# Fitting a nanobody to ribosomal protein uL24

The surface this nanobody covers is made of strands, nearby loops and a little helix, with hydrophobic side chains lying among polar and charged ones. It belongs to the target, large ribosomal subunit protein uL24 from Bacteria candidate phyla.

Target sequence: MRIKTGDTVVVISGKDRGKKGKVTQVFPTEDRVVVDGVNKMVKHLRSTQRGQKGQRIEFHGPIHVSNVMVADPKSGKPTRVRFTEQGEGEDKKKIRVAIGSETELE

Starting nanobody: QWQLVESGGGLVQAGGSLRLSCTASGFTLRNYIVGWYRQTAGNEREWVAFIPFNSKATYADSVKGRFTISRDNAKNTVYLQMNSLKPEDTAVYYCAALDIRTFEFSWGQGTPVTVSS

Predicted structure:
């Protein structure tokens, strides 16, 4: 998965299209992410105990990664991301690069 | 094996502070909405606080300004900092992990807190 916790992303489809937010959680096996301020959900939990009231919860639900793109750190616009390698031997690591600006992502 | 384990409960004087901990083993707690509930004898469990994925926490009105829920994903742990404790805060405190697919809770065994006047 190219998106990491802490990335700023732009929502590119759906009801939240155009919103920008920070990724607070990733679910790599499902290709889903949680983005601050995006996909607000309200659920009413039923009580299974006698006499207990149901409970209302609010949270930002996961969205599929196909609905977002990383925001280019230079332009702020949606960008694709590629991997490149830096270093040698055991110091070799993959670095993410915003394709539009060729800016390294953290 | 899957577990939630609460700790940090005990006896404290009114006006004092305690910090409760909830540590998960066998699964990654950051993938869940986590909350604290409390229960007195003969009553239902009462919601205290939630901390969702984005770490924006919510609180019951009775504890706002006094309690703080926080999360340390590196330690697979959620905390409840309880300040300015009152005798009415006396309860067994339970940690709960909420699965957002089923909306069912998984519960710990509880940690008792007694606040004396």
């Amino acid at each position: 998965m190219r998106i990491k916790t802490g990335d700023t992303v732009v929502v590119i489809s759906g009801k939240d299209r155009g919103k920008k937010g920070k990724v607070t959680q990733v679910f790599p096996t499902e290709d889903r992410v949680v983005v601050d301020g995006v996909n607000k959900m309200v659920k009413h939990l039923r009580s299974t105990q006698r006499g207990q009231k149901g409970q209302r919860i609010e949270f930002h639900g996961p969205i599929h990664v196909s609905n977002v793109m990383v925001a280019d750190p230079k332009s702020g616009k949606p960008t694709r991301v590629r991997f490149t390698e830096q270093g040698e031997g055991e110091d070799k690591k993959k670095i993410r690069v915003a394709i539009g600006s060729e800016t390294e992502l953290e | 094996q899957w577990q939630l384990v609460e700790s940090g409960g005990g006896l404290v004087q009114a006006g004092g502070s305690l910090r409760l901990s909830c540590t998960a083993s066998g699964f990654t707690l950051r993938n869940y909405i986590v909350g604290w509930y409390r229960q007195t004898a003969g009553n239902e469990r009462e919601w205290v606080a939630f901390i969702p994925f984005n770490s924006k926490a919510t609180y019951a009105d009775s504890v706002k300004g006094r309690f703080t829920i926080s999360r340390d994903n590196a330690k697979n742990t959620v905390y409840l900092q309880m300040n300015s404790l009152k005798p009415e805060d006396t309860a067994v405190y339970y940690c709960a992990a909420l699965d957002i697919r089923t909306f069912e809770f998984s519960w710990g065994q509880g940690t008792p807190v007694t606040v004396s006047s």

All structures and binding outcomes here are computed predictions, and none comes from an experiment. Residues are numbered sequentially along each chain, without an antibody numbering scheme. Every substitution is in the binder, whose variable loops are CDR1, CDR2 and CDR3. Each trial is built on and compared with the best design so far, initially the starting nanobody.

## Trial 1: I33T

How does I33T change binding to the target?

Prediction: It erodes binding.

Binder I33, in CDR1, rests against target F59. With threonine, the model finds no reliable placement for the nanobody. A smaller, more polar side chain probably suits the aromatic ring less well, and I33 stays.

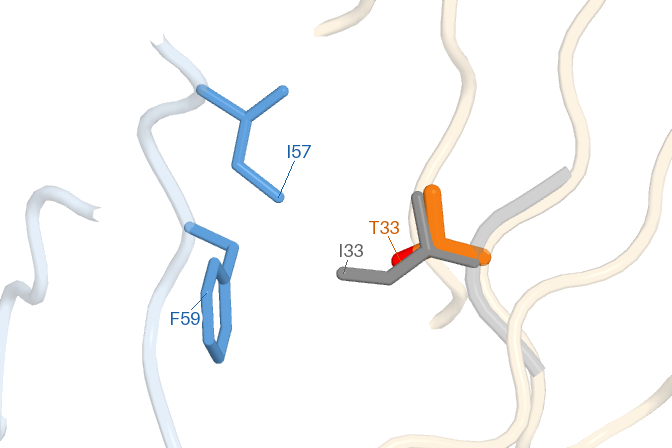
I33T laid onto the earlier pose near target I57 and F59, with the old side chain gray, the new one orange and target residues blue. Dashes in these pictures mark polar contacts in a single prediction; a bond that most other predictions lack is treated as absent in the text.

## Trial 2: L98V

How would L98V change the binder's engagement with the target?

Prediction: It leaves engagement about the same.

In CDR3, binder L98 only grazes target L45 and I57. Valine settles against target L45, while binder I33 picks up target I57. These small hydrophobic adjustments bring no clear advantage, so leucine is retained.

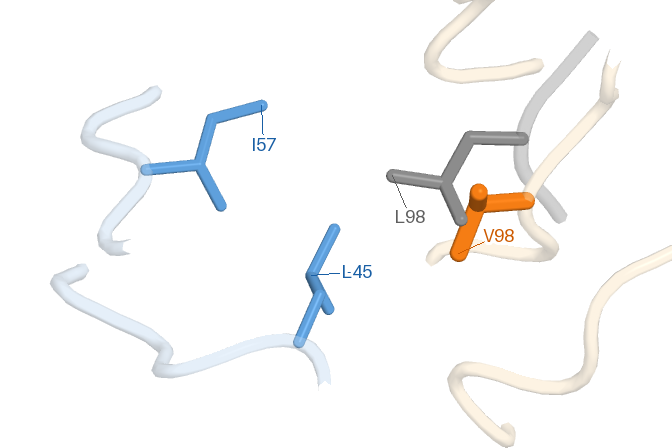
L98V beside target L45 and I57.

## Trial 3: R30V, F53Q and R101H

Gain, loss or no change from R30V, F53Q and R101H together?

Prediction: Loss.

Beforehand, binder R30 in CDR1 brushes target Q25, binder F53 in CDR2 lies against target Q25, F27 and V34, and binder R101 in CDR3 forms a salt bridge with target E30. The variant cannot be placed with confidence and is dropped. Losing the ring or the charge pair could be responsible, but this trial cannot separate the substitutions.

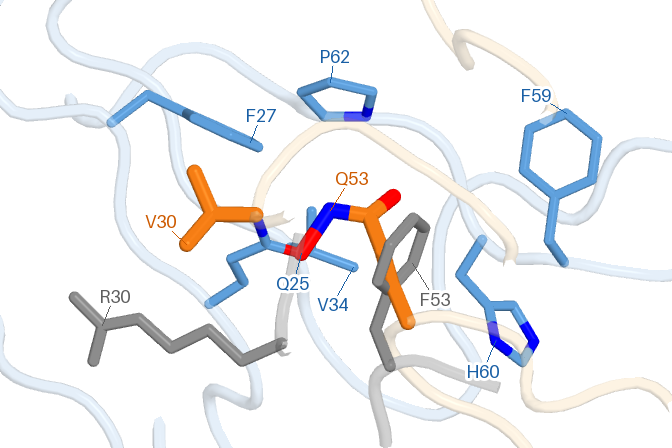
F53Q and R30V near target Q25, F27 and V34.

## Trial 4: F53Q

What does F53Q alone do to binding?

Prediction: It reduces binding.

Replacing the ring that covers target Q25, F27 and V34 is enough to leave the complex uncertain, even with both binder arginines present. Flexible, polar glutamine is probably a poor stand-in for a flat hydrophobic face. The binder keeps F53.

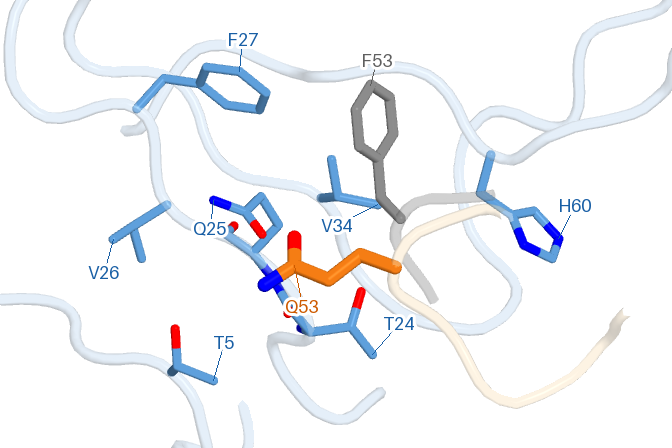
F53Q laid onto the earlier pose, among target T24, Q25, F27 and V34.

## Trial 5: F103I

How would F103I affect engagement?

Prediction: It weakens engagement.

Binder F103, in CDR3, sits against target K43, L45 and F59. Isoleucine gives no dependable pose and is not kept. Since it is also hydrophobic, the site seems to need the reach or shape of the ring as well.

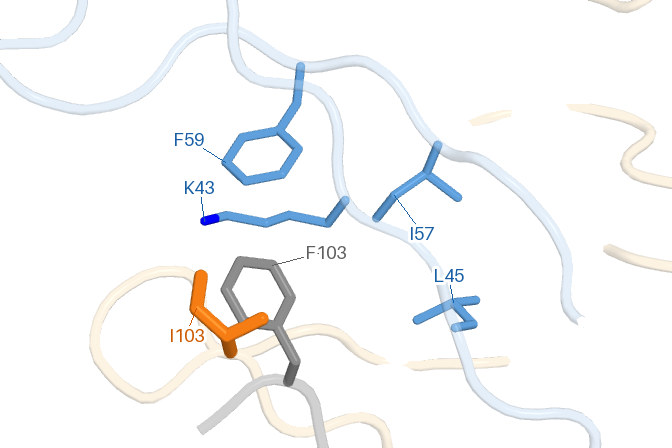
F103I with target K43, L45, I57 and F59.

## Trial 6: P52Y

Is P52Y a gain, a loss or no change?

Prediction: Gain.

Proline and tyrosine at this CDR2 position both contact target F59, and nearby binder N54 gains a hydrogen bond to target D36. Removing proline's backbone constraint may let the loop settle better, though the contacts do not establish this. The variant becomes the best design so far.

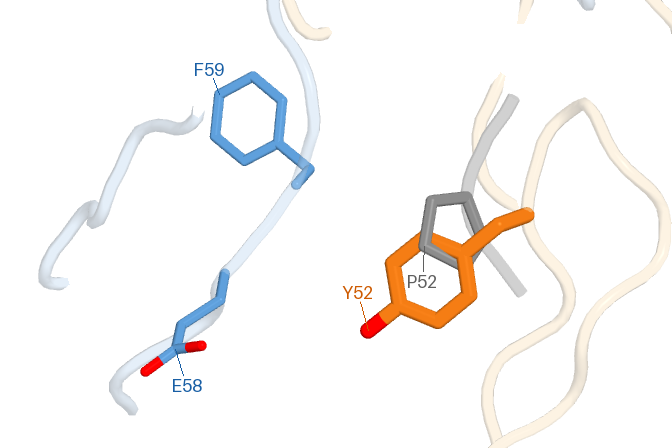
P52Y beside target E58 and F59.

## Trial 7: F53I

Briefly, how does F53I change binding?

Prediction: It erodes binding.

Binder F53 now lies over target T24, Q25 and V34. With isoleucine, no convincing complex emerges, so phenylalanine stays. A polar and a hydrophobic replacement have both fallen short, which suggests that the ring's shape matters.

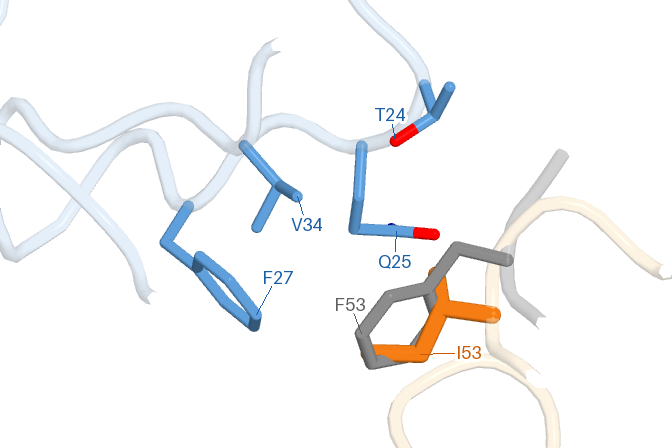
F53I near target T24, Q25, F27 and V34.

## Trial 8: Y52F and F105I

How would Y52F with F105I change engagement?

Prediction: The pair strengthens engagement.

Without the hydroxyl, binder residue 52 contacts target I57 as well as F59, and binder I33 also reaches target I57. In CDR3, binder F105 rested on target L45, which the new isoleucine only skims. Better hydrophobic packing around target I57 is a plausible reason, but neither substitution can take the credit alone. Both are carried forward.

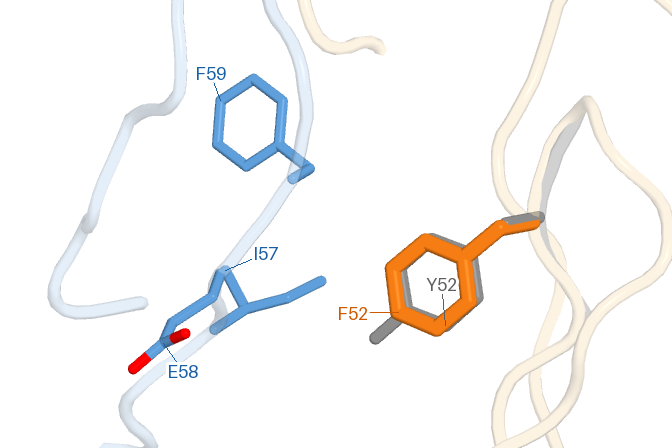
Y52F with target I57, E58 and F59.

## Trial 9: I100M

Gain, loss or no change from I100M?

Prediction: A large loss.

Binder I100, in CDR3, nestles among target F27, F59 and P62. Methionine meets target L45 and F59 instead, the nanobody shifts, and binder R101 loses its contact with target F27. New hydrogen bonds from binder R45 to target Q49 and Q52 do not compensate. The long, unbranched chain probably fits this patch poorly, and it is rejected.

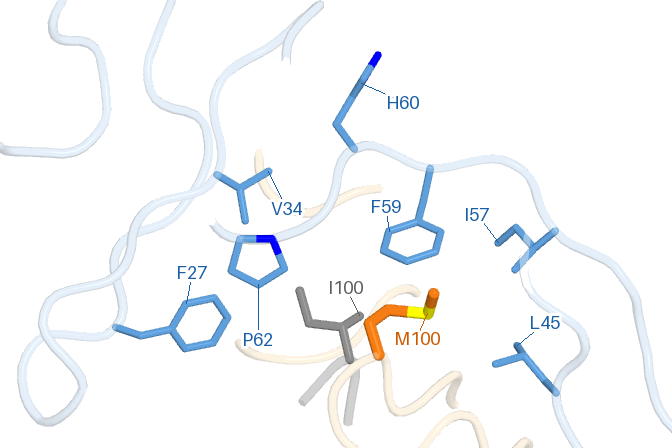
I100M among target F27, L45, F59 and P62.

## Trial 10: N31D, F52S and I100V

What do N31D, F52S and I100V together do to binding?

Prediction: They boost binding.

In CDR1, binder D31 keeps asparagine's hydrogen bond to target Q25 and adds contact with target F27. Binder V100, shorter than isoleucine but similarly branched, still meets target F27, F59 and P62. Binder S52 makes no lasting contact, and both it and binder I33 let go of target I57 and F59.

The pose moves, bringing binder F103 against target M41 and L45 and giving binder R45 a hydrogen bond to target Q52. The smaller side chains may allow a better overall seating, though their separate effects are unknown. All three substitutions enter the best design so far.

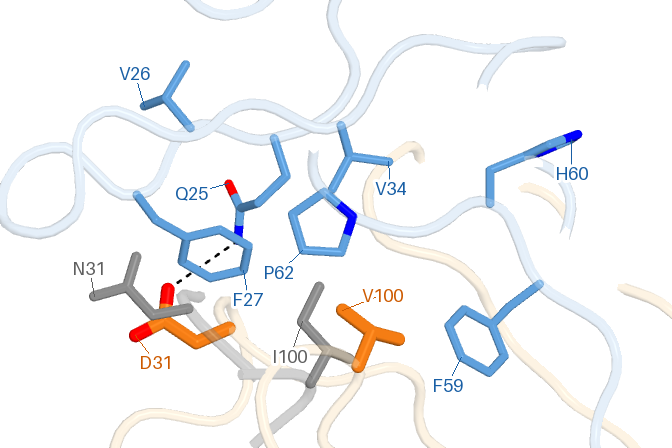
I100V and N31D near target Q25, F27, F59 and P62.

## Trial 11: F53Y and L98M

How would F53Y with L98M alter engagement?

Prediction: The pair greatly weakens engagement.

In the current pose, binder F53 covers target T24, Q25 and V34, and binder L98 presses on target L45 and I57. The variant has no trustworthy pose and is discarded. The added hydroxyl, the loss of leucine's branch, or both could disturb the fit.

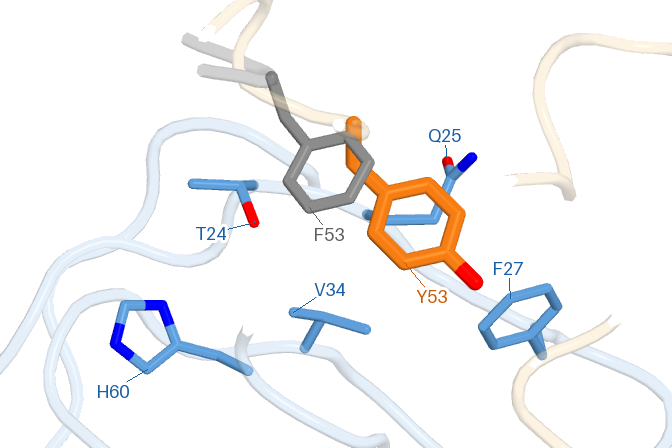
F53Y beside target T24, Q25, F27 and V34.

## Trial 12: R30S and I105D

Do R30S and I105D bring a gain, a loss or no change?

Prediction: A large loss.

Binder residue 30 hydrogen-bonds to target Q25 through its backbone, and serine preserves that bond. Binder I105 now fits against target L45, S47 and Q55 and makes backbone-to-backbone hydrogen bonds with target R46 and T48. Aspartate trades all of this for a salt bridge with target K43.

The nanobody shifts, and its framework residues Y37, E44 and R45 lose their respective links to target Q55, K53 and Q52. A charge in a hydrophobic site is the likelier cause, although it is not tested alone. Neither substitution is kept.

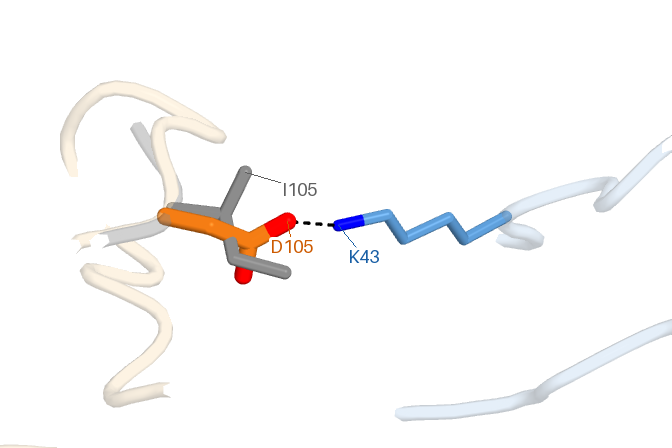
I105D and target K43, with the old binder laid onto the new pose.

## Trial 13: I105L

In short, how does I105L change binding?

Prediction: It sharply erodes binding.

Leucine contacts target L45, Q55 and I57, but the backbone bonds to target R46 and T48 disappear. Binder F103 also loses its backbone bond to target R46 and its contact with target L45. Leucine branches one carbon farther out, so isoleucine's exact shape may help align the two backbones. I105 stays in the binder.

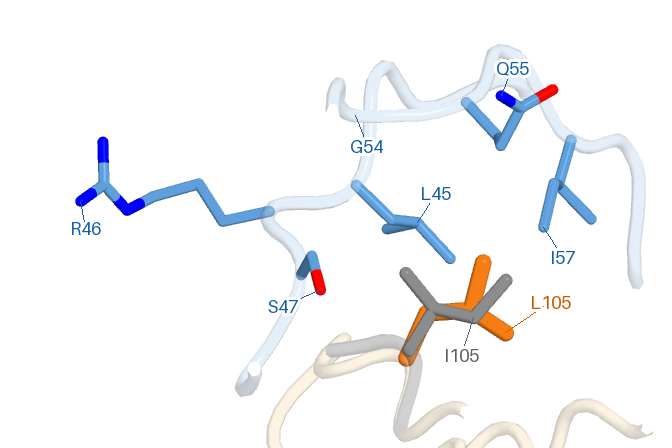
I105L among target L45, R46, S47, Q55 and I57.

## Trial 14: I105Y

How would I105Y change engagement with the target?

Prediction: It weakens engagement severely.

With tyrosine in place of the isoleucine next to target L45, S47 and Q55, the model cannot settle on a complex. The bulky ring may crowd the stretch where the backbones pair. It is not adopted.

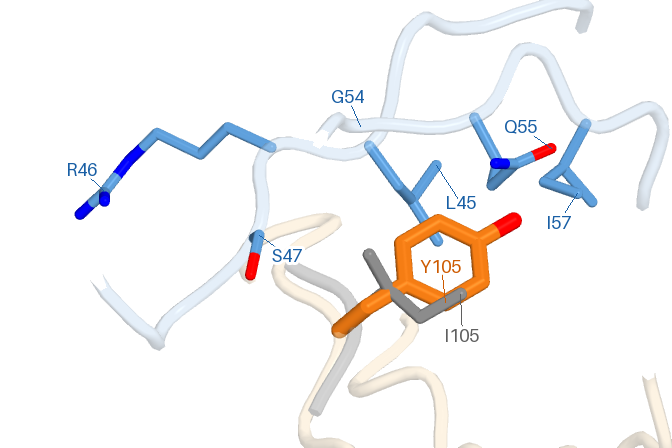
I105Y laid onto the earlier pose, near target L45, R46, S47 and Q55.

## Trial 15: D31P and I105V

Gain, loss or no change from D31P with I105V?

Prediction: A large loss.

Proline keeps the contact with target F27 but loses the hydrogen bond to target Q25, as does the backbone of binder R30. Valine only grazes target L45 and lacks isoleucine's backbone bonds, and the pose moves. Proline may distort CDR1, valine may be too small for its site, or both. The pair is dropped.

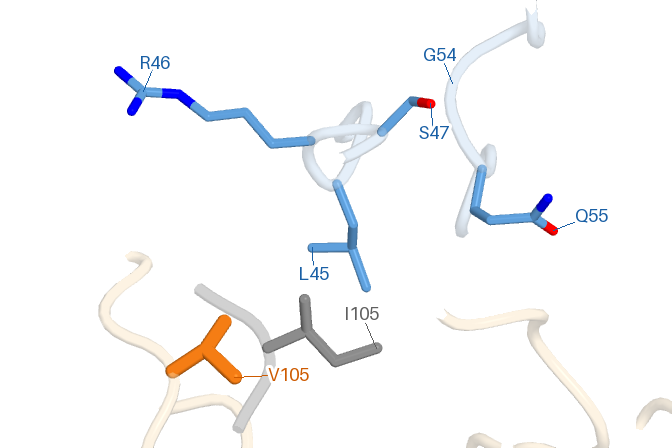
I105V beside target L45, R46, S47 and Q55.

## Trial 16: R30Q, F53S and R101Y

What happens to binding with R30Q, F53S and R101Y?

Prediction: It falls steeply.

Serine removes the ring over target T24, Q25 and V34, while tyrosine replaces an arginine that lies on target F27 and pairs with target E30. Glutamine could in principle keep the backbone bond to target Q25, but there is no reliable structure to check. The result fits the earlier losses at binder position 53 without isolating a cause, and nothing is carried forward.

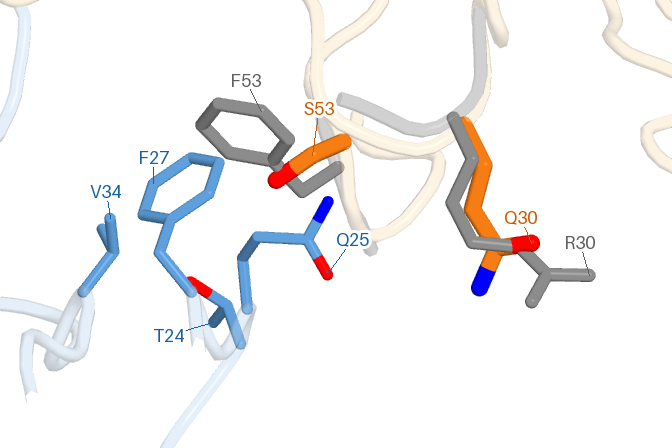
F53S and R30Q laid onto the earlier pose, near target T24, Q25, F27 and V34.

## Trial 17: L98M

How would L98M alone affect engagement?

Prediction: It greatly weakens engagement.

Leucine's contacts with target L45 and I57 give way to methionine's with target F59. Binder I33 also reaches that ring, while binder W107 stops packing against target Q49. A branched side chain seems to fit better, and leucine stays. Because L98M is so costly alone, trial 11 cannot tell us what F53Y does.

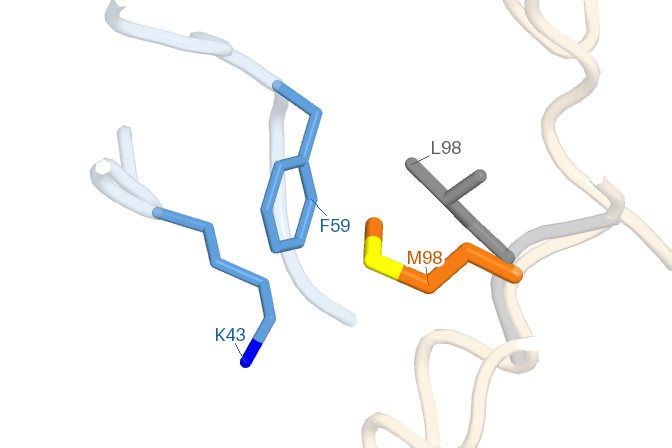
L98M with target K43 and F59, the old binder laid onto the new pose.

## Trial 18: F103R

Is F103R a gain, a loss or no change?

Prediction: A large loss.

Binder F103 lies among target M41, K43, L45 and F59, with a backbone bond to target R46. Arginine retains target M41 and F59, but its backbone hydrogen bond is with target K43. The pose changes, and binder L98 and residue 103 both leave target L45. A positive charge probably sits poorly on a largely hydrophobic patch beside a lysine, and phenylalanine is retained.

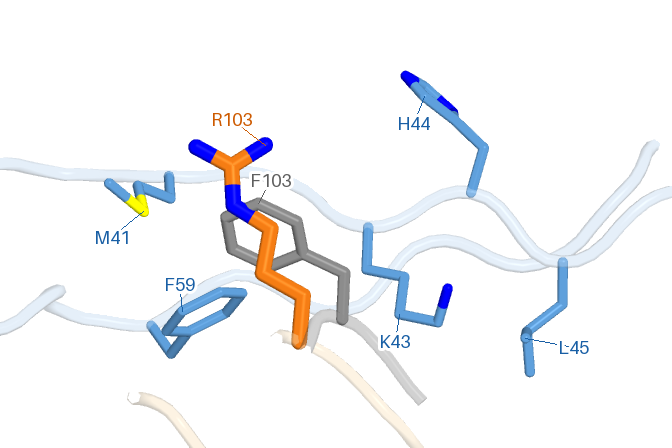
F103R among target M41, K43, L45 and F59.

## Trial 19: D31F

How does D31F change binding?

Prediction: It erodes binding heavily.

Phenylalanine touches target Q25 and F27, but its ring cannot supply aspartate's hydrogen bond. The nanobody moves, breaking the links from binder E44, R45 and L98 to target K53, Q52 and L45, respectively. A small polar residue here may help hold the whole pose, and aspartate stays.

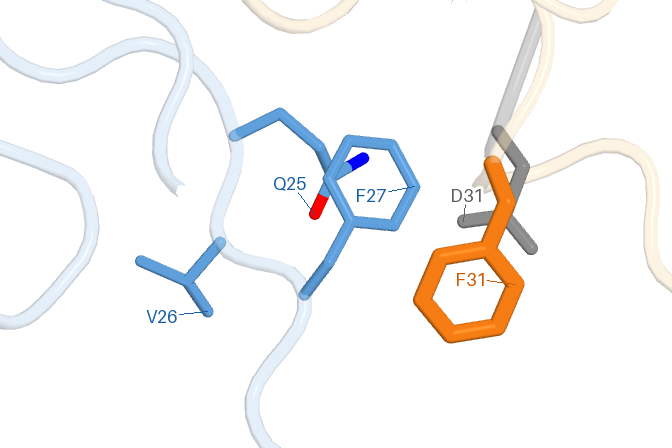
D31F beside target Q25, V26 and F27.

## The final design

The best design overall comes from trial 10. It differs from the start by N31D, P52S, I100V and F105I, has a confidently modelled interface, and is predicted to bind far better.

Final nanobody: QWQLVESGGGLVQAGGSLRLSCTASGFTLRDYIVGWYRQTAGNEREWVAFISFNSKATYADSVKGRFTISRDNAKNTVYLQMNSLKPEDTAVYYCAALDVRTFEISWGQGTPVTVSS

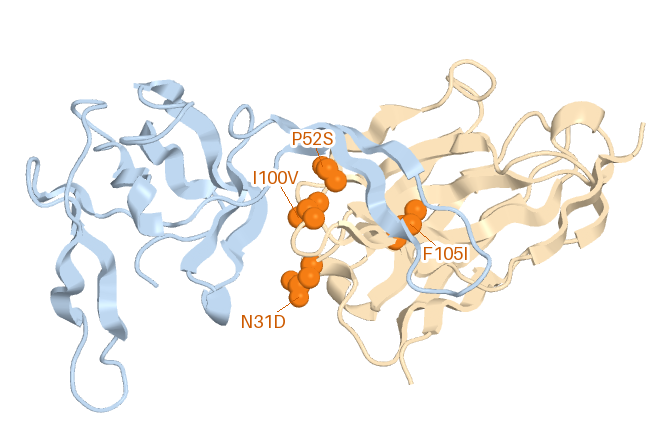
The whole final complex, with the target pale blue, the binder pale orange and the side chains that differ from the start as orange spheres.

## What this target wants from a binder

The predictions favor a CDR3 that pairs its backbone with target R46 and T48 while covering the neighboring hydrophobic surface with closely fitted side chains. That means aromatic binder F103 against target M41, K43, L45 and F59, binder I105 against target L45, S47 and Q55, and branched binder L98 against target L45 and I57. Compact, branched binder V100 suits target F27, F59 and P62.

In the other loops, they favor phenylalanine at binder position 53, over target T24, Q25 and V34, and a small hydrogen-bonding residue at binder position 31, facing target Q25. Binder position 52 needs no direct contact in the final pose. Modelled salt bridges join binder R101, E104 and E44 to target E30, R46 and K53, respectively, although none is tested in isolation.

The predictions argue against removing the rings at binder positions 53 and 103, putting methionine at 98 or 100, and placing a bulky ring at 31 or 105. Hydrophobicity alone is not enough on this surface: even exchanging binder I105 for leucine carries a large predicted cost.